Q: A glutamate on a short helix stands out at this site, an acidic side chain beside a row of hydrophobic ones. It belongs to a bacterial YtkA-like domain-containing protein, and the binder is a nanobody, numbered sequentially along its chain rather than by an antibody scheme.

The target is: MALKITPKSSLDNMVKGEEVAYKLNLNPELDGNTVDTHTFKIYDDSDTDVTADFGGDSSESEGYITFGVKAHDTGVYALRFWVTCNELLPDGVTPYEFTAVMRVTIK

The starting nanobody is: QVQLQESGGGLVQPGGSLRLSCAASGSRFRIDRMGWYRQAPGKQREQVATITDGGSTDYADSVKGRFTISRDNAKNTVYLQMNSLKPEDTAVYYCNAQRYASSYITFESWGQGTQVTVSS

Predicted complex (target, then binder):
Amino acid sequence: MALKITPKSSLDNMVKGEEVAYKLNLNPELDGNTVDTHTFKIYDDSDTDVTADFGGDSSESEGYITFGVKAHDTGVYALRFWVTCNELLPDGVTPYEFTAVMRVTIK
Amino acid sequence: QVQLQESGGGLVQPGGSLRLSCAASGSRFRIDRMGWYRQAPGKQREQVATITDGGSTDYADSVKGRFTISRDNAKNTVYLQMNSLKPEDTAVYYCNAQRYASSYITFESWGQGTQVTVSS
């Protein structure tokens, strides 16, 4: 049983050896909140963190994350973005946070 | 923005029962899947049970026959009935909610967790 949640469809079908930059729009989920920090990780279908080989740079501006993917090997991969926001939960101490998940297929 | 509030954790003797609840608020969108995950000290977080808005369920093998997940879509609330509890069920239990923003993007939110301790 896979322990990770995945989207219904993959982004693009990348070709092994490609390096592609993408842009993720977080603003619909942010709903007026702003990003404090984010973490970008890539996982294979066994839930192994493969970011060291597959991950490019990532940066956030105005609710958009621009990130790179290096098509190091074939397979289906999950792209996970852990996002911490500047506004706090009602407890007054815990930042609001969420995860965005995308999928990419490398052939 | 989805906010999740867990309740129902606590200390219970082996063989006992607990019922966890998790209410979701603040969502402008339908919550497609809700569920429970748990993390024991020194272990990775693992799925316990999930349920879709259509009622389809999925359980970890270790809890099948002992735990039952259910959902009240009108209240955006998910429940976990835990029977025949064992010491190995001791963990922090986290509520999880997923929204399919598009075919390509899923947003997920986590609760802060509720402690379940099974010991004599």

How do they fit together?

A: Every structure and every change in binding here is computed, not measured. That glutamate is the target's E29, and it forms a salt bridge with the binder's R99 in CDR3. Further along CDR3, the backbone of T106 and E108 pairs with the target strand at V101 and T99, while I105 and F107 rest on hydrophobic residues. The binder's N-terminus lies against the target's N33, P90 and Y96, and its R28 in CDR1 pairs with the target's D31. This design is the first reference, and a variant replaces the reference only by improving on it.

Q: True or false: Y104->Q in CDR3 would cost the binder some of its binding.

A: False; binding is predicted to be retained. The tyrosine lies across the target's loop residues S9, S10 and L11. Glutamine keeps the L11 contact and makes a backbone hydrogen bond to the target's R103. The binder shifts, with its Y100 leaving the target's K8 and its S103 losing a backbone bond to S9. Gains and losses seem to cancel, and the reference stays.

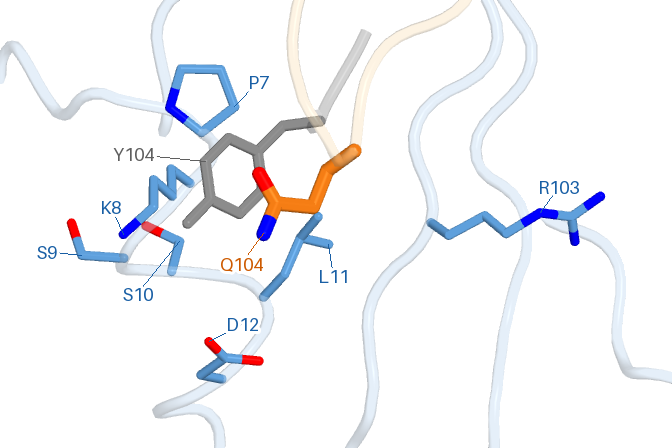
Y104->Q near the target's S9, S10, L11 and R103, with the old side chain gray, the new one orange and target residues blue. The close-ups each come from a single predicted structure, whose polar contacts are dashed; some don't hold up in repeat predictions, and the text doesn't count them.

Q: Would the nanobody bind better or worse after R99->G together with Y104->E?

A: Worse, by the prediction. The variant has no reliable bound position, so its contacts are unknown. Glycine cannot make the salt bridge to the target's E29, and glutamate puts a charge where a ring meets L11. Either could be responsible.

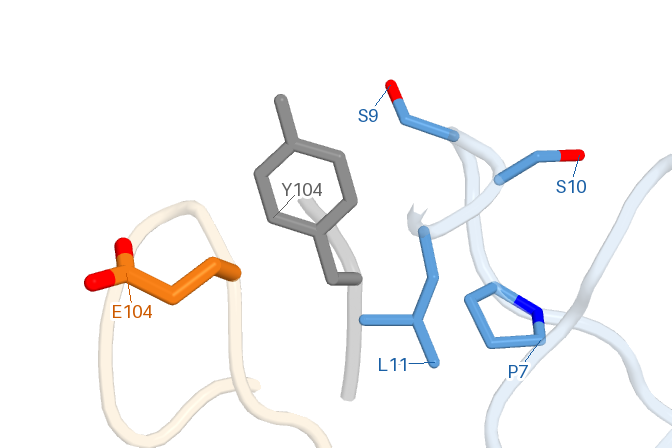
Y104->E, laid onto the reference's pose, near the target's S9, S10 and L11.

Q: Is the variant with S103->T and Y104->H predicted to be the better binder?

A: No, it is predicted worse, with an uncertain placement. The binder's S103 bonds through its backbone to the target's K8 and S9, and a branched threonine might strain that arrangement. Histidine is a smaller, more polar ring for covering the loop. Their effects cannot be separated.

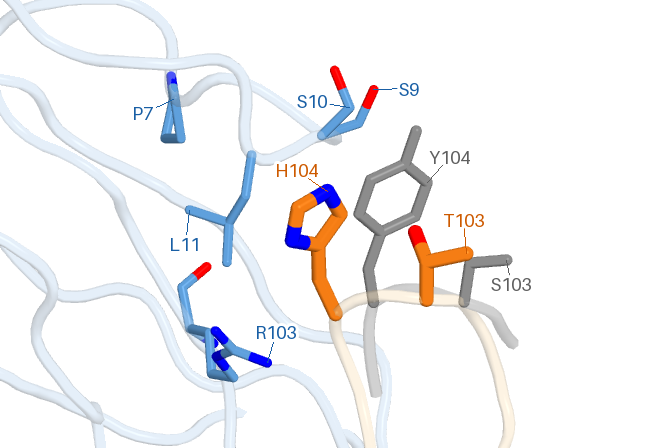
S103->T and Y104->H near the target's S9, S10, L11 and R103.

Q: Is binding preserved with Y104->L alone?

A: No, it is predicted to drop, and no dependable complex emerges. Leucine might seem a natural partner for the target's L11, but the neighbouring S9 and S10 are polar. Since glutamine is tolerated, this spot may want reach and a polar tip more than hydrophobicity alone.

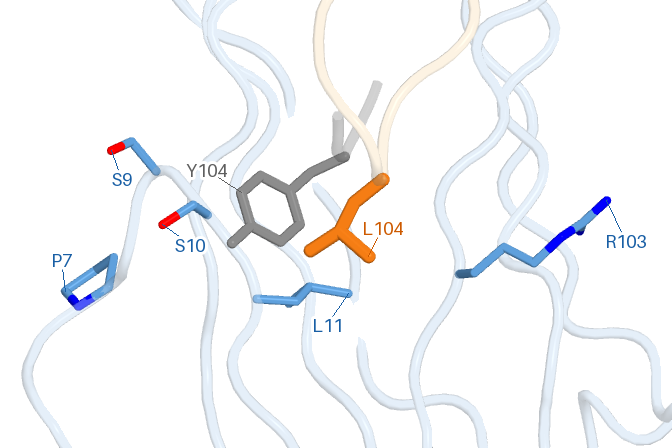
Y104->L near the target's S9, S10 and L11.

Q: Before I put Y104->G on the order sheet, does it hurt binding?

A: Yes, predicted binding suffers, and the binder's position becomes unclear. Glycine leaves no side chain to cover the target's S9 through L11, and it probably makes CDR3 floppier too.

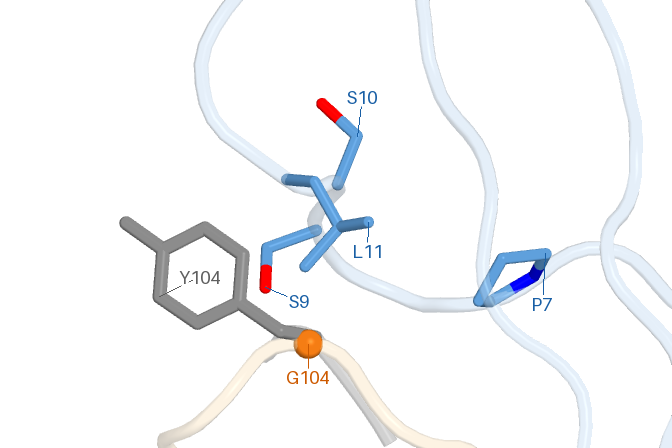
Y104->G near the target's S9, S10 and L11.

Q: Gain, loss or no change from R99->N?

A: A predicted loss, without a trustworthy pose. Arginine reaches the target's E29 with a long, positively charged side chain, whereas asparagine is short and neutral. As this substitution comes alone, it suggests that the salt bridge matters.

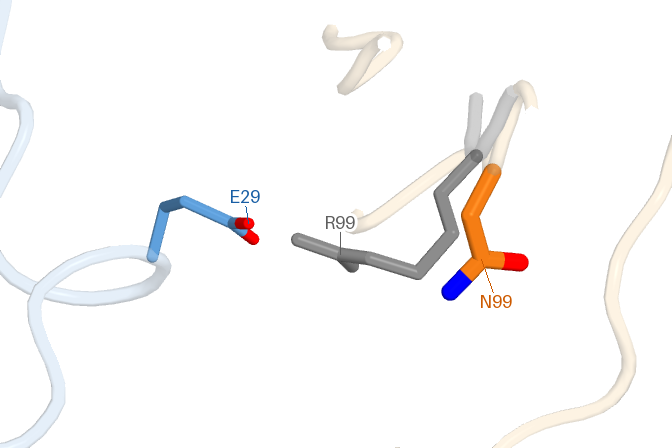
R99->N, laid onto the reference's pose, beside the target's E29.

Q: True or false: Y100->Q would cost the binder some binding.

A: True, the prediction is weaker binding. The binder's Y100 rests against the target's K8, and an aromatic face suits the long stem of a lysine. Glutamine may be a poor replacement for that surface, though the variant's placement is too uncertain to tell.

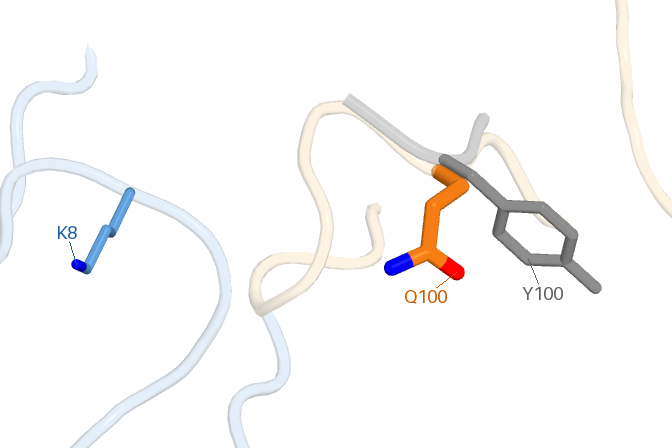
Y100->Q beside the target's K8.

Q: Would it bind better or worse with T52->S, Y100->R and Y104->Q together?

A: Far better, in the prediction. The binder shifts, and Q104 now sits against the target's S10 and L11, hydrogen bonding to the backbone of L11. The binder's F29 in CDR1 gains contact with the target's P28, while its S103 loses the backbone bond to S9. R100 has no lasting contact in place of the tyrosine's with K8, and position 52 in CDR2 has none before or after. Y104->Q alone is neutral, so the gain appears to need at least one of its companions. This variant becomes the reference, with all three substitutions carried forward.

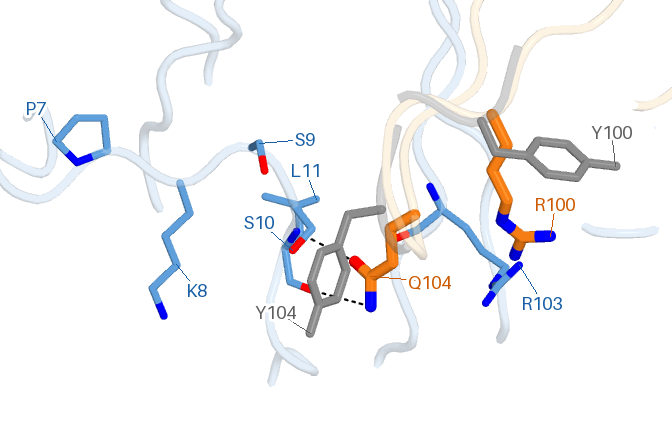
Y100->R and Y104->Q with the target's K8, S10, L11 and R103.

Q: Is a variant with the binder's F29->E and S103->G predicted to be the better one?

A: No, it is predicted far worse and finds no convincing pose. The binder's F29 lies on the target's P28 and E29, so glutamate there would remove a ring from the proline and bring like charges together. The binder's S103 has no steady contact by now, but glycine could loosen CDR3, so the blame may be shared.

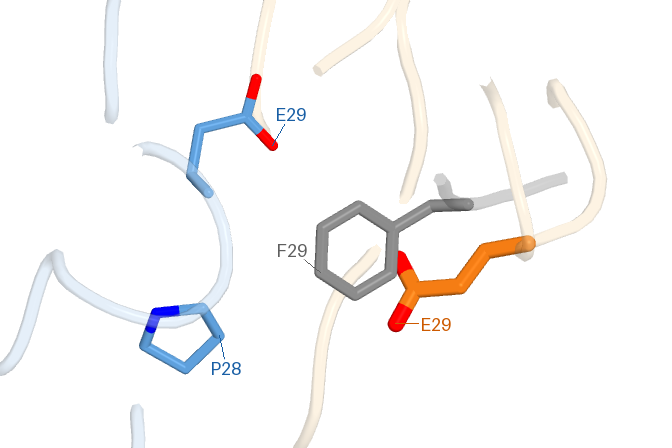
The binder's F29->E beside the target's P28 and E29.

Q: Is binding preserved if R100->Y restores the original tyrosine?

A: No, predicted binding falls sharply. Neither residue holds a steady contact with the target in this setting. Elsewhere, Q104 gains a backbone bond to the target's R103, while the binder's Q1 no longer lies against N33 and its V2 loses a hydrogen bond to the target's Y96. This reversal shows that R100 matters to the reference's predicted advantage. It may act through loop shape or overall charge, but no direct contact explains it.

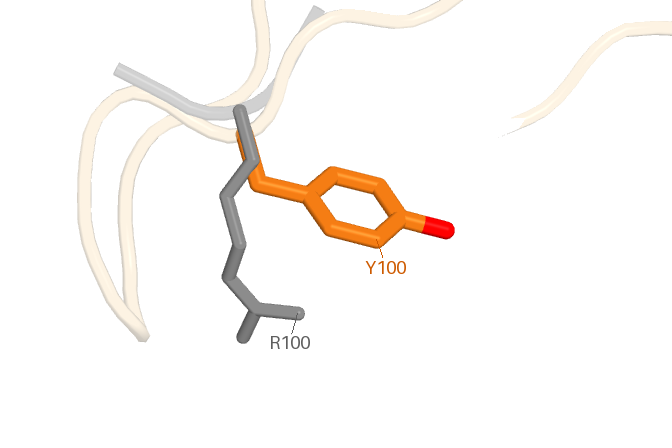
R100->Y, with no target residue close enough to be drawn.

Q: If I order Q98->G, does that hurt binding?

A: Yes, it is expected to. The binder's Q98 has no persistent contact in the reference, and neither does the glycine, so contacts give no explanation. Extra flexibility near the base of CDR3 is one possibility.

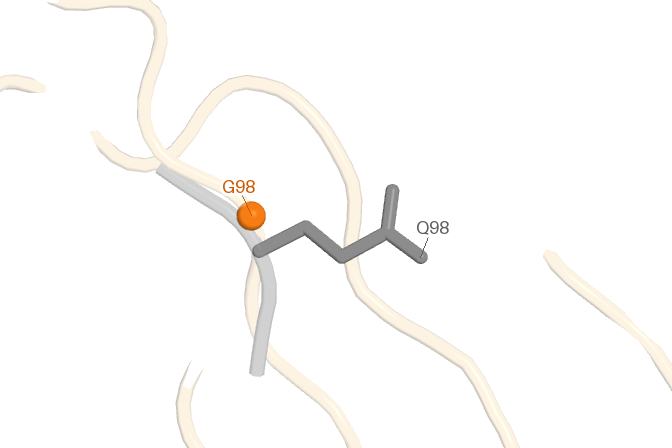
Q98->G, with no target residue near enough to show.

Q: Gain, loss or no change from S102->T, S103->V and F107->D?

A: A large predicted loss, with no credible bound arrangement. Neither serine touches the target steadily, whereas F107 nestles against the target's E29, F98 and A100. Aspartate would put a negative charge on a largely hydrophobic patch next to a glutamate. That makes it the likeliest cause, though it is not tested alone.

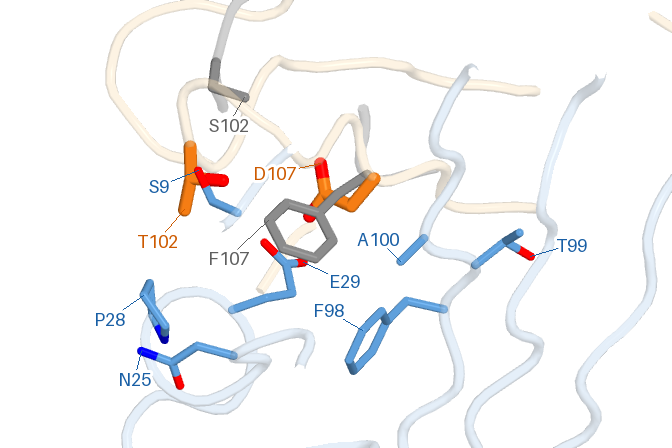
S102->T and F107->D, laid onto the reference's pose, with the target's E29, F98 and A100.

Q: True or false: the binder's N96->Y would cost it some binding.

A: False; it is predicted to gain binding. This position, at the start of CDR3, makes no steady target contact as either asparagine or tyrosine. The larger ring might support the loop from within the nanobody, but that is conjecture. The variant becomes the reference, so this tyrosine is kept.

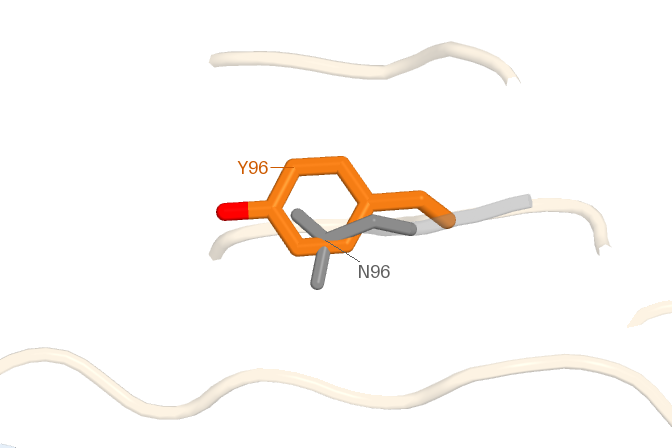
The binder's N96->Y, with no target residue close enough to be drawn.

Q: Better or worse after E108->Y?

A: Worse, according to the prediction. The binder's E108 bonds to the backbone of the target's T99 and touches V101. Tyrosine keeps both and adds side-chain contact with I5 and T99. However, the binder's Q1 no longer rests against the target's N33, and its F29 loses contact with the target's E29. A bulkier residue here may gain local contact by disturbing the fit elsewhere.

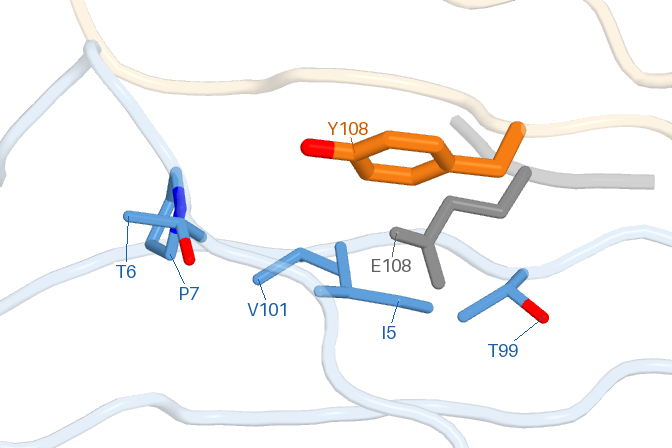
E108->Y with the target's I5, T99 and V101.

Q: Is the S109->D variant predicted to be the better binder?

A: No, it is predicted far worse, and its placement is unresolved. The binder's S109 only grazes the target's Y96, E97 and F98. Aspartate would bring extra bulk and a negative charge close to E97 and two aromatic rings, which plausibly explains how so light a contact can matter so much.

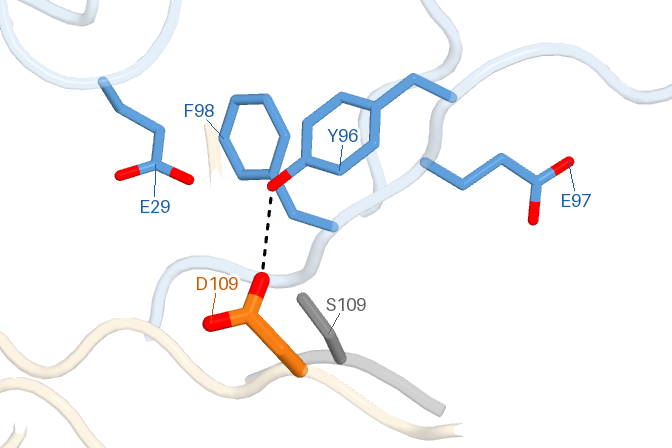
S109->D near the target's Y96, E97 and F98.

Q: Is binding preserved with I105->L and T106->V?

A: Preserved and improved, the prediction says. In the reference, the binder's I105 touches the target's M102, and leucine reaches L24 as well. Valine keeps the threonine's backbone pairing with the target's V101 and now also leans against that residue. It has the same strand-friendly branching, with a methyl in place of the hydroxyl. Both suit this hydrophobic stretch, though neither can be credited separately. Both carry forward into the new reference.

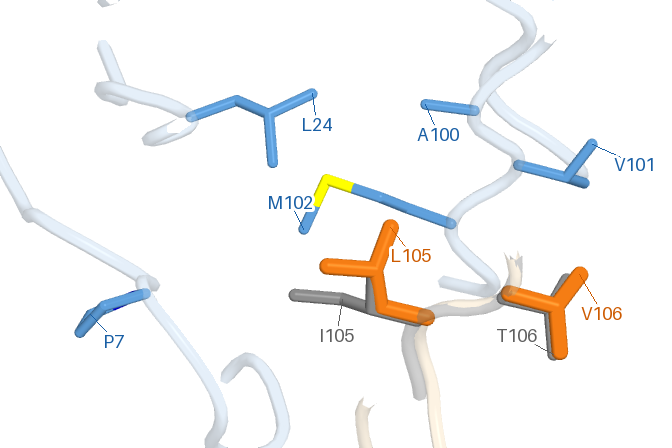
I105->L and T106->V with the target's L24, V101 and M102.

Q: Before V106->N and F107->H go on the order sheet, do they hurt binding?

A: Yes, predicted binding suffers badly, and no reliable pose remains. Asparagine is less suited to a strand and gives up the hydrophobic contact with the target's V101. Histidine keeps a ring, but offers a more polar one to the target's F98 and A100. Either or both could account for the loss.

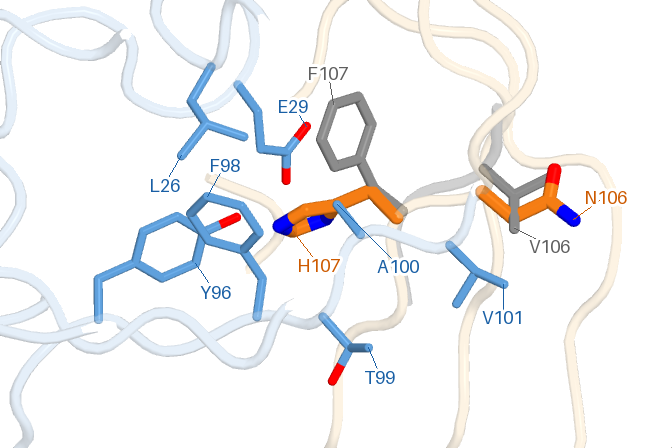
V106->N and F107->H, laid onto the reference's pose, with the target's E29, F98, A100 and V101.

Q: Which design comes out best overall?

A: The one carrying T52->S, N96->Y, Y100->R, Y104->Q, I105->L and T106->V. It is predicted to bind far better than the starting nanobody, with a confidently modelled interface.

Its sequence is: QVQLQESGGGLVQPGGSLRLSCAASGSRFRIDRMGWYRQAPGKQREQVATISDGGSTDYADSVKGRFTISRDNAKNTVYLQMNSLKPEDTAVYYCYAQRRASSQLVFESWGQGTQVTVSS

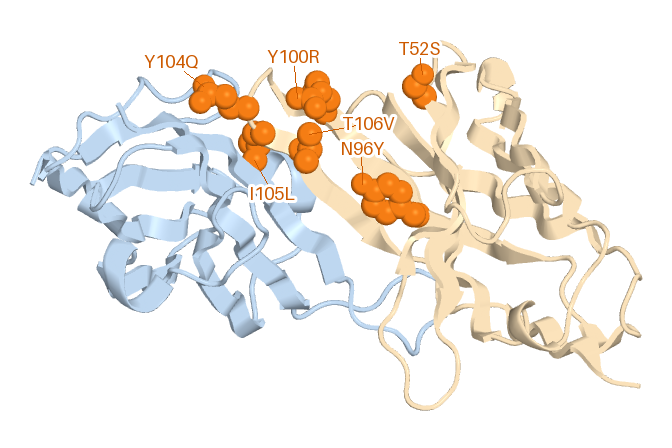
The whole final complex, with the target pale blue, the binder pale orange and side chains that differ from the start as orange spheres.

Q: What does this target want from a binder?

A: The predictions favor a CDR3 that runs alongside the target's T99 to V101 strand, paired through the backbone of binder positions 106 and 108. They favor hydrophobic side chains along it: leucine at 105 for the target's L24 and M102, valine at 106 for V101, and phenylalanine at 107 for F98 and A100. Around the target's helix, they favor the binder's R99 as a partner for E29 and its F29 against P28. The binder's R28 salt bridge to D31 and its N-terminal contacts persist, though no variant substitutes those residues.

At binder position 104, a long side chain with a polar tip suits the target's S10 and L11, with glutamine doing best alongside R100. That arginine and the binder's Y96 are both favored without steady target contacts, so residues that only neighbour the interface deserve attention too.

The predictions disfavor glycine in CDR3, leucine at 104, tyrosine at 108 and aspartate at 109. From combined substitutions, and so less certainly, they also argue against polar replacements at binder positions 106 and 107 and against acidic side chains facing the target's E29.